Student: The target is ribosomal protein S8 from Aquibacillus: MRSEHKKDNSTLKKSEASNHISIPITKSMMDFMLKYKTPKGIDALHVILHNGFIELSGIATKKLVKIPFNIKLKPIKTEHRKIYFEILELKPVNLKWLNKLIFQKPPILSYNDVVIMDLNGIKRLRTLPYGTISDLEVKENFIWCHVDLK

The starting minibinder is: EEEPLTEEERERLLEIFRSIARFAAKYFGADPEFLDALAEQFDEFLNSPSKRRPFATLAYLFPLYSFFFDAAEQ

Here is the predicted structure of the unmutated complex.
């Protein structure tokens, strides 16, 4: 029955709008980038967005064999301007060479059991004196990059 | 700061977002979802009690969108 109500932070005078921004990133932007950043040996690399995770699909060629693949990534953690992704699913088999080929792209992407995206790898973002990534929200149409300005 | 947008600042921000939309249409393809997302964010900025959010949004948006473009230019 009992909750206790006490002085809450909702009485703060500072504007919550001044502490938060959201940047939308669409599927089309990601597909555009992947068209020109696709590693050699991979074709038809594209993105499918779902609520809560990102799906990467493509066709890898190894020793003249074409292998359709599917990788599902879930954002699980943020730290400063880094976003950590867990690989939820990798079909048809775990292709570590493929994961490295796709995700080991310093200074922005790194792969070691998890995928880390470091937005400070983008020079123009690194010099900004404010803002940390508070969340990366994946929806069916957009990725929302949420930034806390404090 | 807690200063609201002036009318001049609001008009300049509108012009900047229109330029981003034209840029995106030229290089990423005309994407109604992208234009809707920008319009939604812009409406939120116009209703912001502080100009800090609109300017911080541009400070993050421009380098991020340029990064997607620069990747294609490499």
């Amino acid at each position: 029955m009992r909750s206790e109500h006490k002085k809450d932070n909702s009485t703060l005078k500072k504007s919550e709008a001044s502490n938060h921004i959201s940047i939308p990133i669409t599927k089309s932007m990601m597909d555009f980038m992947l068209k020109y950043k696709t590693p050699k040996g991979i074709d038809a690399l594209h993105v499918i967005l779902h609520n809560g995770f990102i799906e990467l699909s493509g066709i890898a060629t190894k020793k003249l064999v074409k292998i359709p693949f599917n990788i599902k990534l879930k954002p699980i953690k943020t730290e400063h301007r880094k976003i950590y992704f867990e690989i939820l699913e990798l079909k048809p088999v775990n292709l570590k060479w493929l994961n490295k080929l796709i995700f080991q792209k310093p200074p922005i992407l790194s792969y070691n059991d998890v995928v880390i995206m470091d937005l400070n790898g983008i020079k123009r973002l690194r010099t900004l004196p404010y803002g940390t990534i508070s969340d990366l929200e994946v929806k069916e149409n957009f990725i929302w990059c949420h930034v806390d300005l404090k | 700061e807690e200063e609201p947008l002036t009318e001049e600042e609001r008009e300049r921000l509108l012009e900047i977002f229109r330029s981003i939309a034209r840029f995106a249409a030229k290089y990423f393809g005309a994407d109604p979802e992208f234009l809707d997302a920008l319009a939604e964010q812009f409406d939120e900025f116009l209703n912001s009690p502080s100009k800090r959010r609109p300017f911080a949004t541009l400070a993050y948006l421009f380098p991020l969108y340029s990064f997607f473009f620069d990747a294609a230019e490499q």

Tutor: Every structure and binding outcome here is a prediction from modeled complexes, not a measurement.

Student: The first round is Y65F/F68V. Binder Y65 touches target I23 and M29 and hydrogen-bonds to P24's backbone, while F68 lies against target I25, M29, M30 and M33. What do you predict for engagement?

Tutor: Probably much weaker engagement, with no reliable pose. Losing a hydroxyl and shrinking a ring could each loosen the fit, but their effects can't be separated.

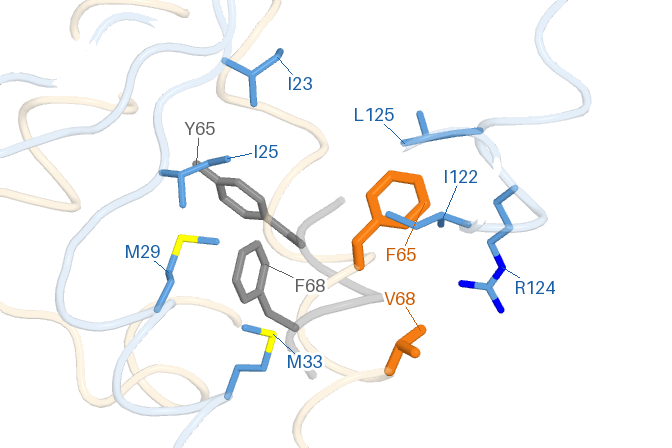
Y65F/F68V overlaid on the earlier pose near target I23, I25, M29 and M33, with old side chains gray, new ones orange and target residues blue. Each close-up shows one of several predicted models, with close polar atoms joined by dashes; a bond that most other predictions lack is treated as absent in the text.

Student: Is predicted binding gained or reduced with F68Y/A71G? F68 sits among those methionines, and binder A71 touches target K37.

Tutor: Greatly reduced, and the model finds no convincing placement. A hydroxyl may suit that greasy patch poorly, and glycine may destabilize the helix.

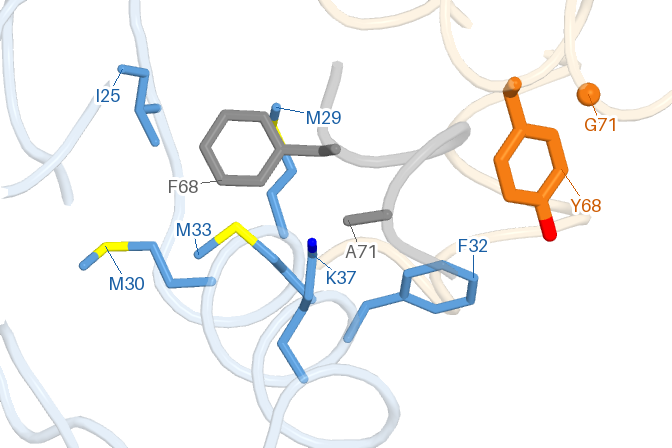
F68Y/A71G overlaid on the earlier pose near target M29, M30, M33 and K37.

Student: Before I order F45L/F67A, is it expected to hurt binding? Binder F45 has no steady target contact, and F67 touches target M33, I108 and I122.

Tutor: No, it's predicted to help greatly, and it becomes the current lead. A67 touches only target I122, L45 still has no steady partner, and binder D31 loses its hydrogen bond to target S28. Fewer contacts don't explain a gain, though smaller side chains might let the helices settle better.

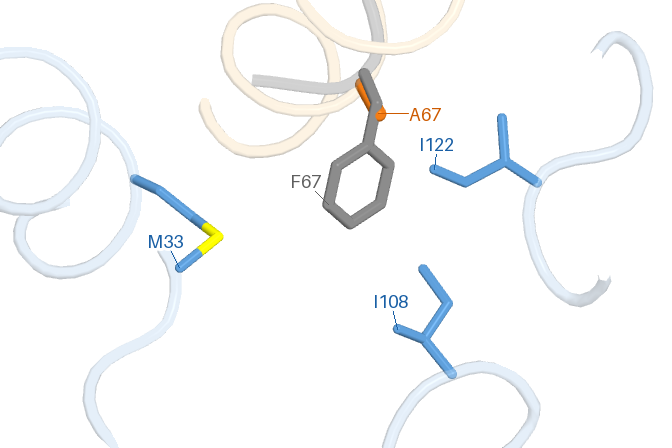
F67A beside target M33, I108 and I122.

Student: Suppose someone swaps R53K/L64F into that lead. Binder R53 hydrogen-bonds to the backbone of target A17 and H20, and L64 touches target I23 and I25. Would that be an upgrade?

Tutor: No, a large predicted downgrade. F64 adds target L125 and C145, but K53 only grazes the target, and binder R52 loses its hydrogen bonds to target N19 and L149. The bulkier ring or the lysine may unsettle this end of the interface.

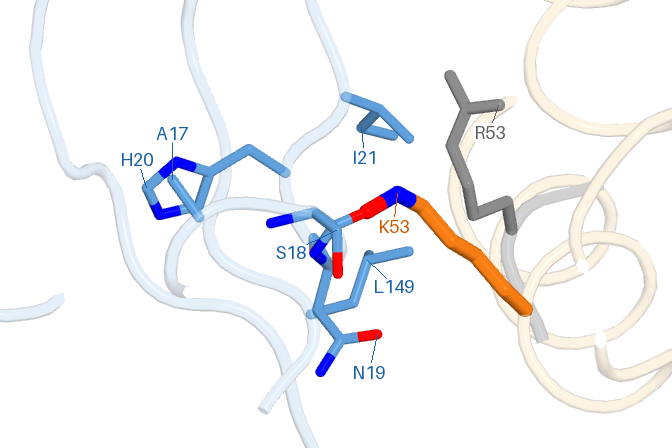
R53K near target A17, N19, H20 and L149.

Student: Could A37T/Y60Q/Y65L boost affinity? Binder A37 touches target F142, and Y65 meets target P24 and M29. Y60 nestles among target L125, L128 and V147, hydrogen-bonding to R81 and the backbone of Y130 and G131.

Tutor: No, predicted binding drops sharply, and the pose is uncertain. Removing two aromatic rings probably costs a lot of packing, though no single mutation can be blamed.

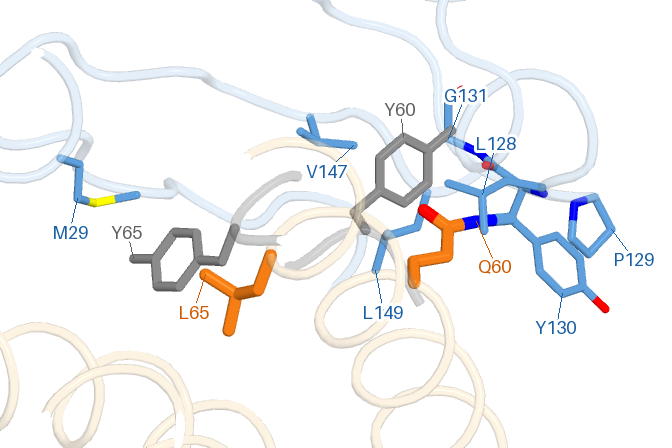
Y60Q/Y65L near target M29, L128, Y130 and V147.

Student: Predict the consequence of Y60G/A72S. Y60 fills that pocket, and binder A72 rests on target F32 and Y36.

Tutor: Probably far weaker engagement, without a dependable pose. Glycine would leave the pocket empty, and serine puts a polar group against aromatic rings.

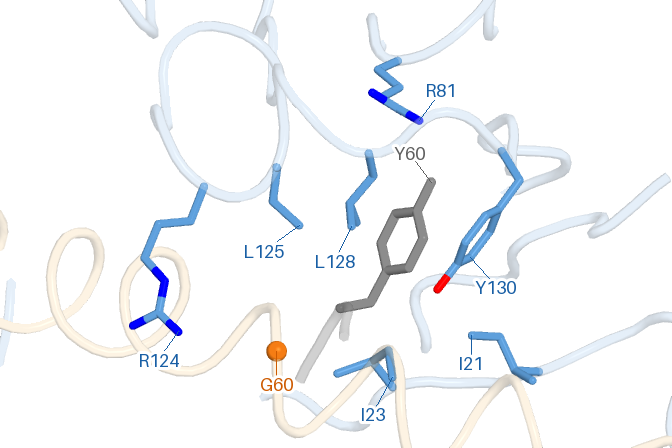
Y60G overlaid on the earlier pose near target R81, L125, L128 and Y130.

Student: Is binding gained or reduced with E33S/L64I/E73N? Binder E33 hydrogen-bonds to target N141 and touches F142, L64 meets target I23 and I25, and E73 has no steady partner.

Tutor: Gained, by prediction, so this is now the current lead. I64 touches target I23 and L125, S33 only brushes F142, and N73 stays free. Binder Y27 also reaches target F32. Isoleucine may fit this hydrophobic surface better, but the gain belongs to the three together.

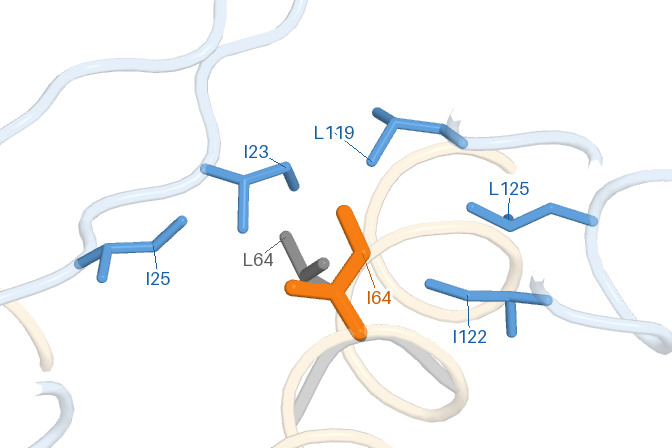
L64I beside target I23, I25 and L125.

Student: Before I order Y60W/P63A, would it hurt? Y60 still has its pocket and hydrogen bonds, and binder P63 touches target R124 and L125.

Tutor: Yes, modeled binding suffers. W60 reaches target I133 and keeps the bond to Y130's backbone, but loses those to R81 and G131. A63 adds target L128, and binder D70 forms a salt bridge with target R124. Those additions apparently don't make up for tyrosine's polar fit.

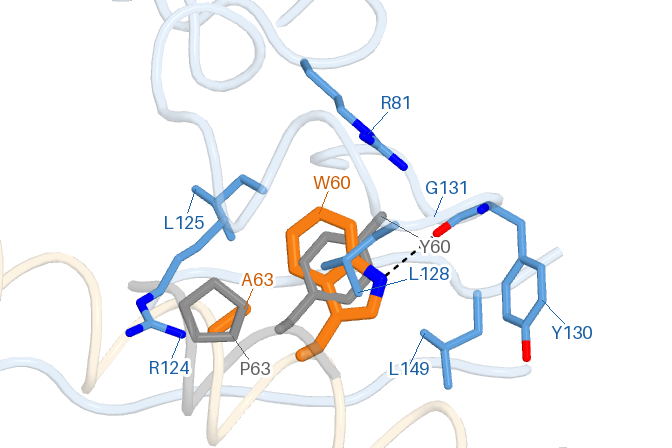
Y60W/P63A near target R81, R124, L125 and Y130.

Student: Suppose Y60W comes with another partner, as A56Q/Y60W. Binder A56 lies against target Y130 and L149, beside Y60's pocket. An upgrade?

Tutor: No, a large predicted downgrade. Q56 keeps both neighbors, but W60 again lacks the bonds to target R81 and G131, and binder R52 loses its hydrogen bonds. Two larger side chains may nudge the helix out of position.

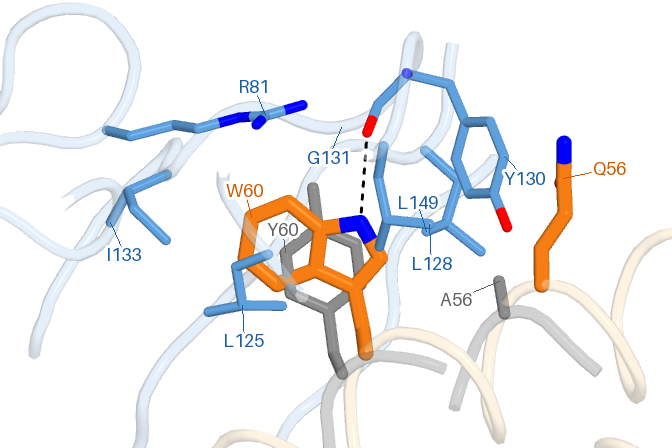
A56Q/Y60W near target R81, Y130, G131 and L149.

Student: Could F34M/I64K boost affinity? Binder F34 touches target T26, M29 and F142, and I64 meets target I23 and L125.

Tutor: No, it's predicted to reduce binding greatly, and no clear pose emerges. Burying a charge between hydrophobic residues is a plausible cause, though losing the ring at 34 may contribute.

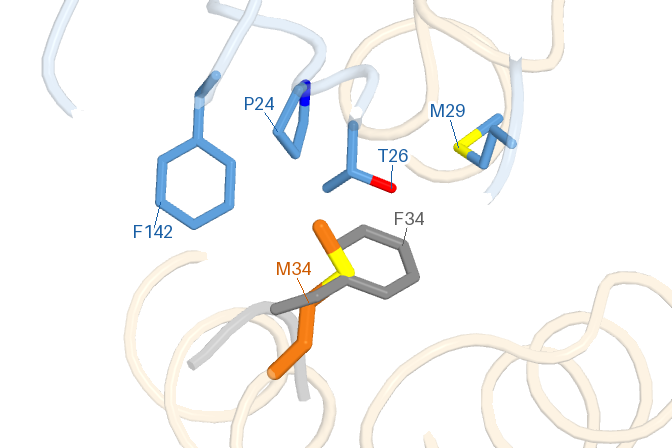
F34M overlaid on the earlier pose near target P24, T26, M29 and F142.

Student: What do you predict for A56Q/A71V? A56 touches target Y130 and L149, and binder A71 touches target M33 and K37.

Tutor: Probably weaker engagement. V71 adds target I122, but Q56 loses L149. Binder R52's hydrogen bonds vanish in both rounds with A56Q, suggesting that glutamine crowds this corner.

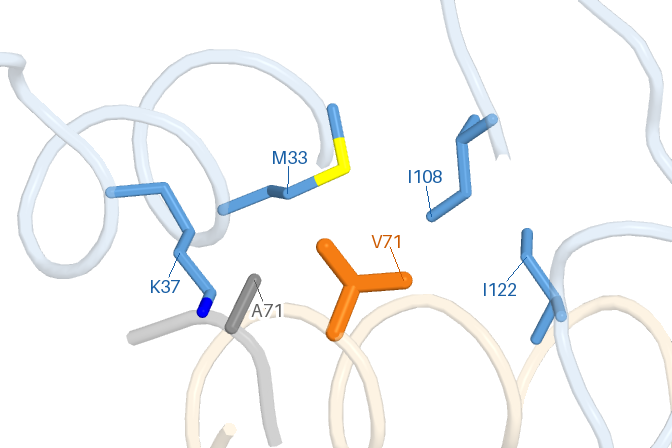
A71V beside target M33, K37 and I122.

Student: Is binding gained or reduced with F68W/F69H? F68 occupies the methionine patch, and binder F69 touches target F32.

Tutor: Reduced, in the prediction. W68 hydrogen-bonds to target M29's backbone but gives up I25 and M30, while H69 has no steady partner. Tryptophan may be too large to sit as phenylalanine does.

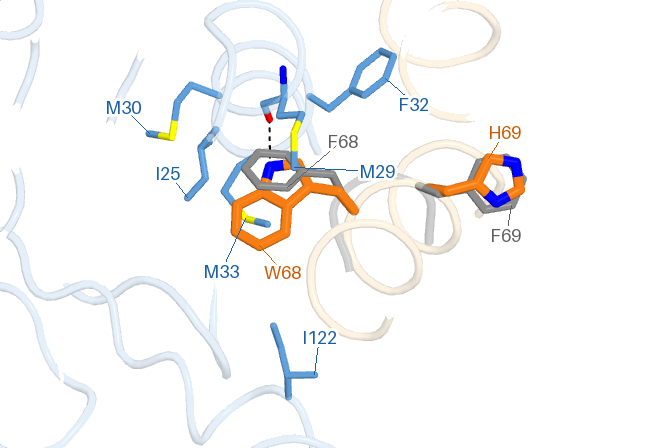
F68W/F69H near target I25, M29, M30 and F32.

Student: Before I order R52Y/F68E, does it hurt? Binder R52 hydrogen-bonds to target N19 and L149's backbone, and F68 lies among the methionines.

Tutor: Yes, predicted binding suffers badly, leaving no trustworthy pose. Glutamate brings charge into a nonpolar patch, and tyrosine probably can't reproduce arginine's hydrogen bonds.

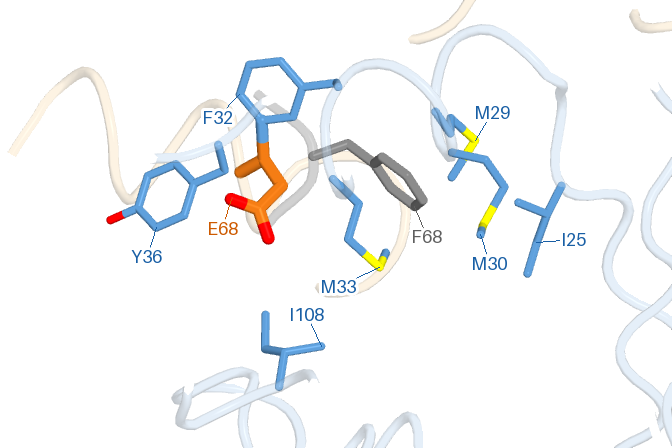
F68E near target I25, M29, M30 and M33.

Student: Would R53G/Y60F be an upgrade? Binder R53 bonds to the backbone of target A17 and H20, and Y60 to target R81, Y130 and G131.

Tutor: No, a large predicted downgrade. F60 stays in the pocket but makes no hydrogen bonds, G53 hardly reaches the target, and binder R52 loses target N19. The missing hydroxyl probably matters, though glycine could also weaken the helix.

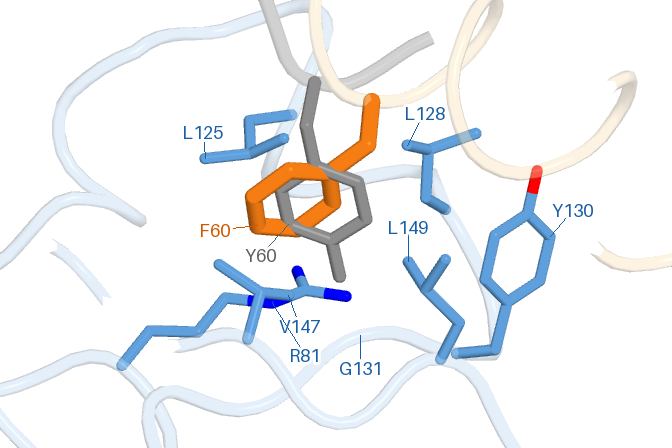
Y60F near target R81, L128, Y130 and G131.

Student: Could L38A/A56G/A59T boost affinity? Binder L38 grazes target P24, A56 touches target Y130 and L149, and A59 rests on target L128.

Tutor: No, predicted binding falls. A38 has no steady contact, G56 makes only glancing ones, and T59 shifts to target P129. The salt bridge from binder D70 to target R124 reappears, but Y60 loses packing against target L125 and Y130. The two alanines may help seat that tyrosine.

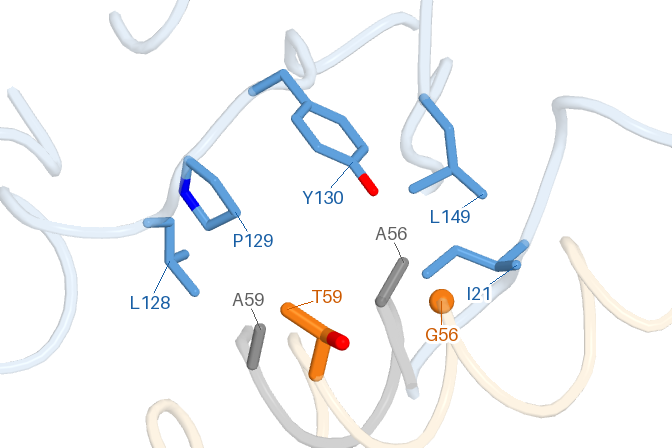
A56G/A59T near target L128, P129, Y130 and L149.

Student: Predict the consequence of R53V/T57G. Binder R53 has those backbone bonds and touches target S18 and I21, while T57 skims target I21 and I23.

Tutor: Probably stronger engagement, making this the current lead. V53 rests on target N19, and G57 skims I21 and L149. Binder A37 gains target P24 and W144, Q41 gains target S22, and R52 keeps its hydrogen bonds. So R53's bonds are dispensable here. The smaller pair may let the helices reseat, but similar new contacts appear in weaker variants, so they don't fully explain the gain.

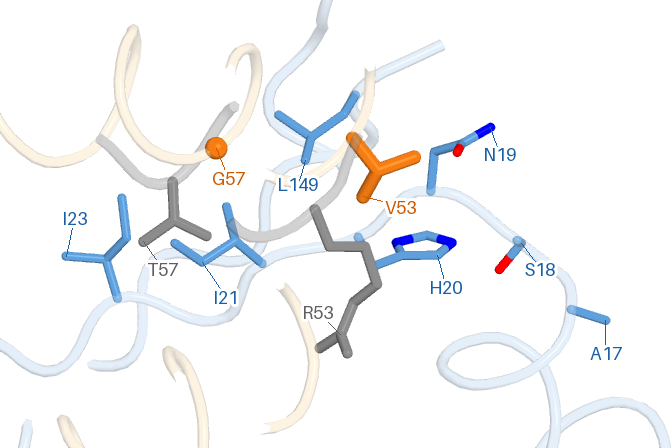
R53V/T57G near target N19, H20, I21 and L149.

Student: Which design is best overall?

Tutor: That one, carrying F45L/F67A, E33S/L64I/E73N and R53V/T57G. It is predicted to bind far better than the start, with a confidently modeled interface: EEEPLTEEERERLLEIFRSIARFAAKYFGADPSFLDALAEQFDELLNSPSKRVPFAGLAYLFPIYSAFFDAANQ

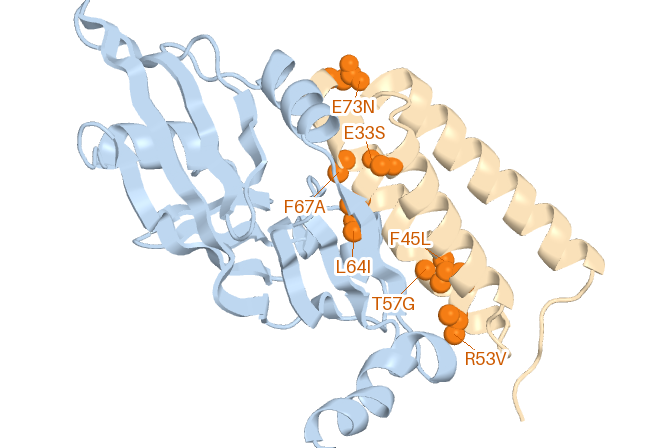
The whole final complex, with the target pale blue, the binder pale orange and side chains that differ from the start as orange spheres.

Student: What does this target want from a binder?

Tutor: The predictions favor two aromatic anchors on the binder's third helix. Tyrosine at 60 packs among target L125, L128 and V147 while hydrogen-bonding to R81 and the backbone of Y130 and G131. Phenylalanine at 68 fits target I25, M29, M30 and M33. Every variant replacing either fares worse, although each carries other mutations too.

Around them, the predictions favor arginine at 52 for target N19 and L149, tyrosine at 65 for target P24's backbone, isoleucine at 64 and phenylalanine at 34. Alanine suits 56 and 59, and smaller residues at 45, 53, 57 and 67 appear in the improved designs, though always in combination. Avoid charge at 64 or 68, tryptophan at either anchor, and added bulk that may dislodge R52.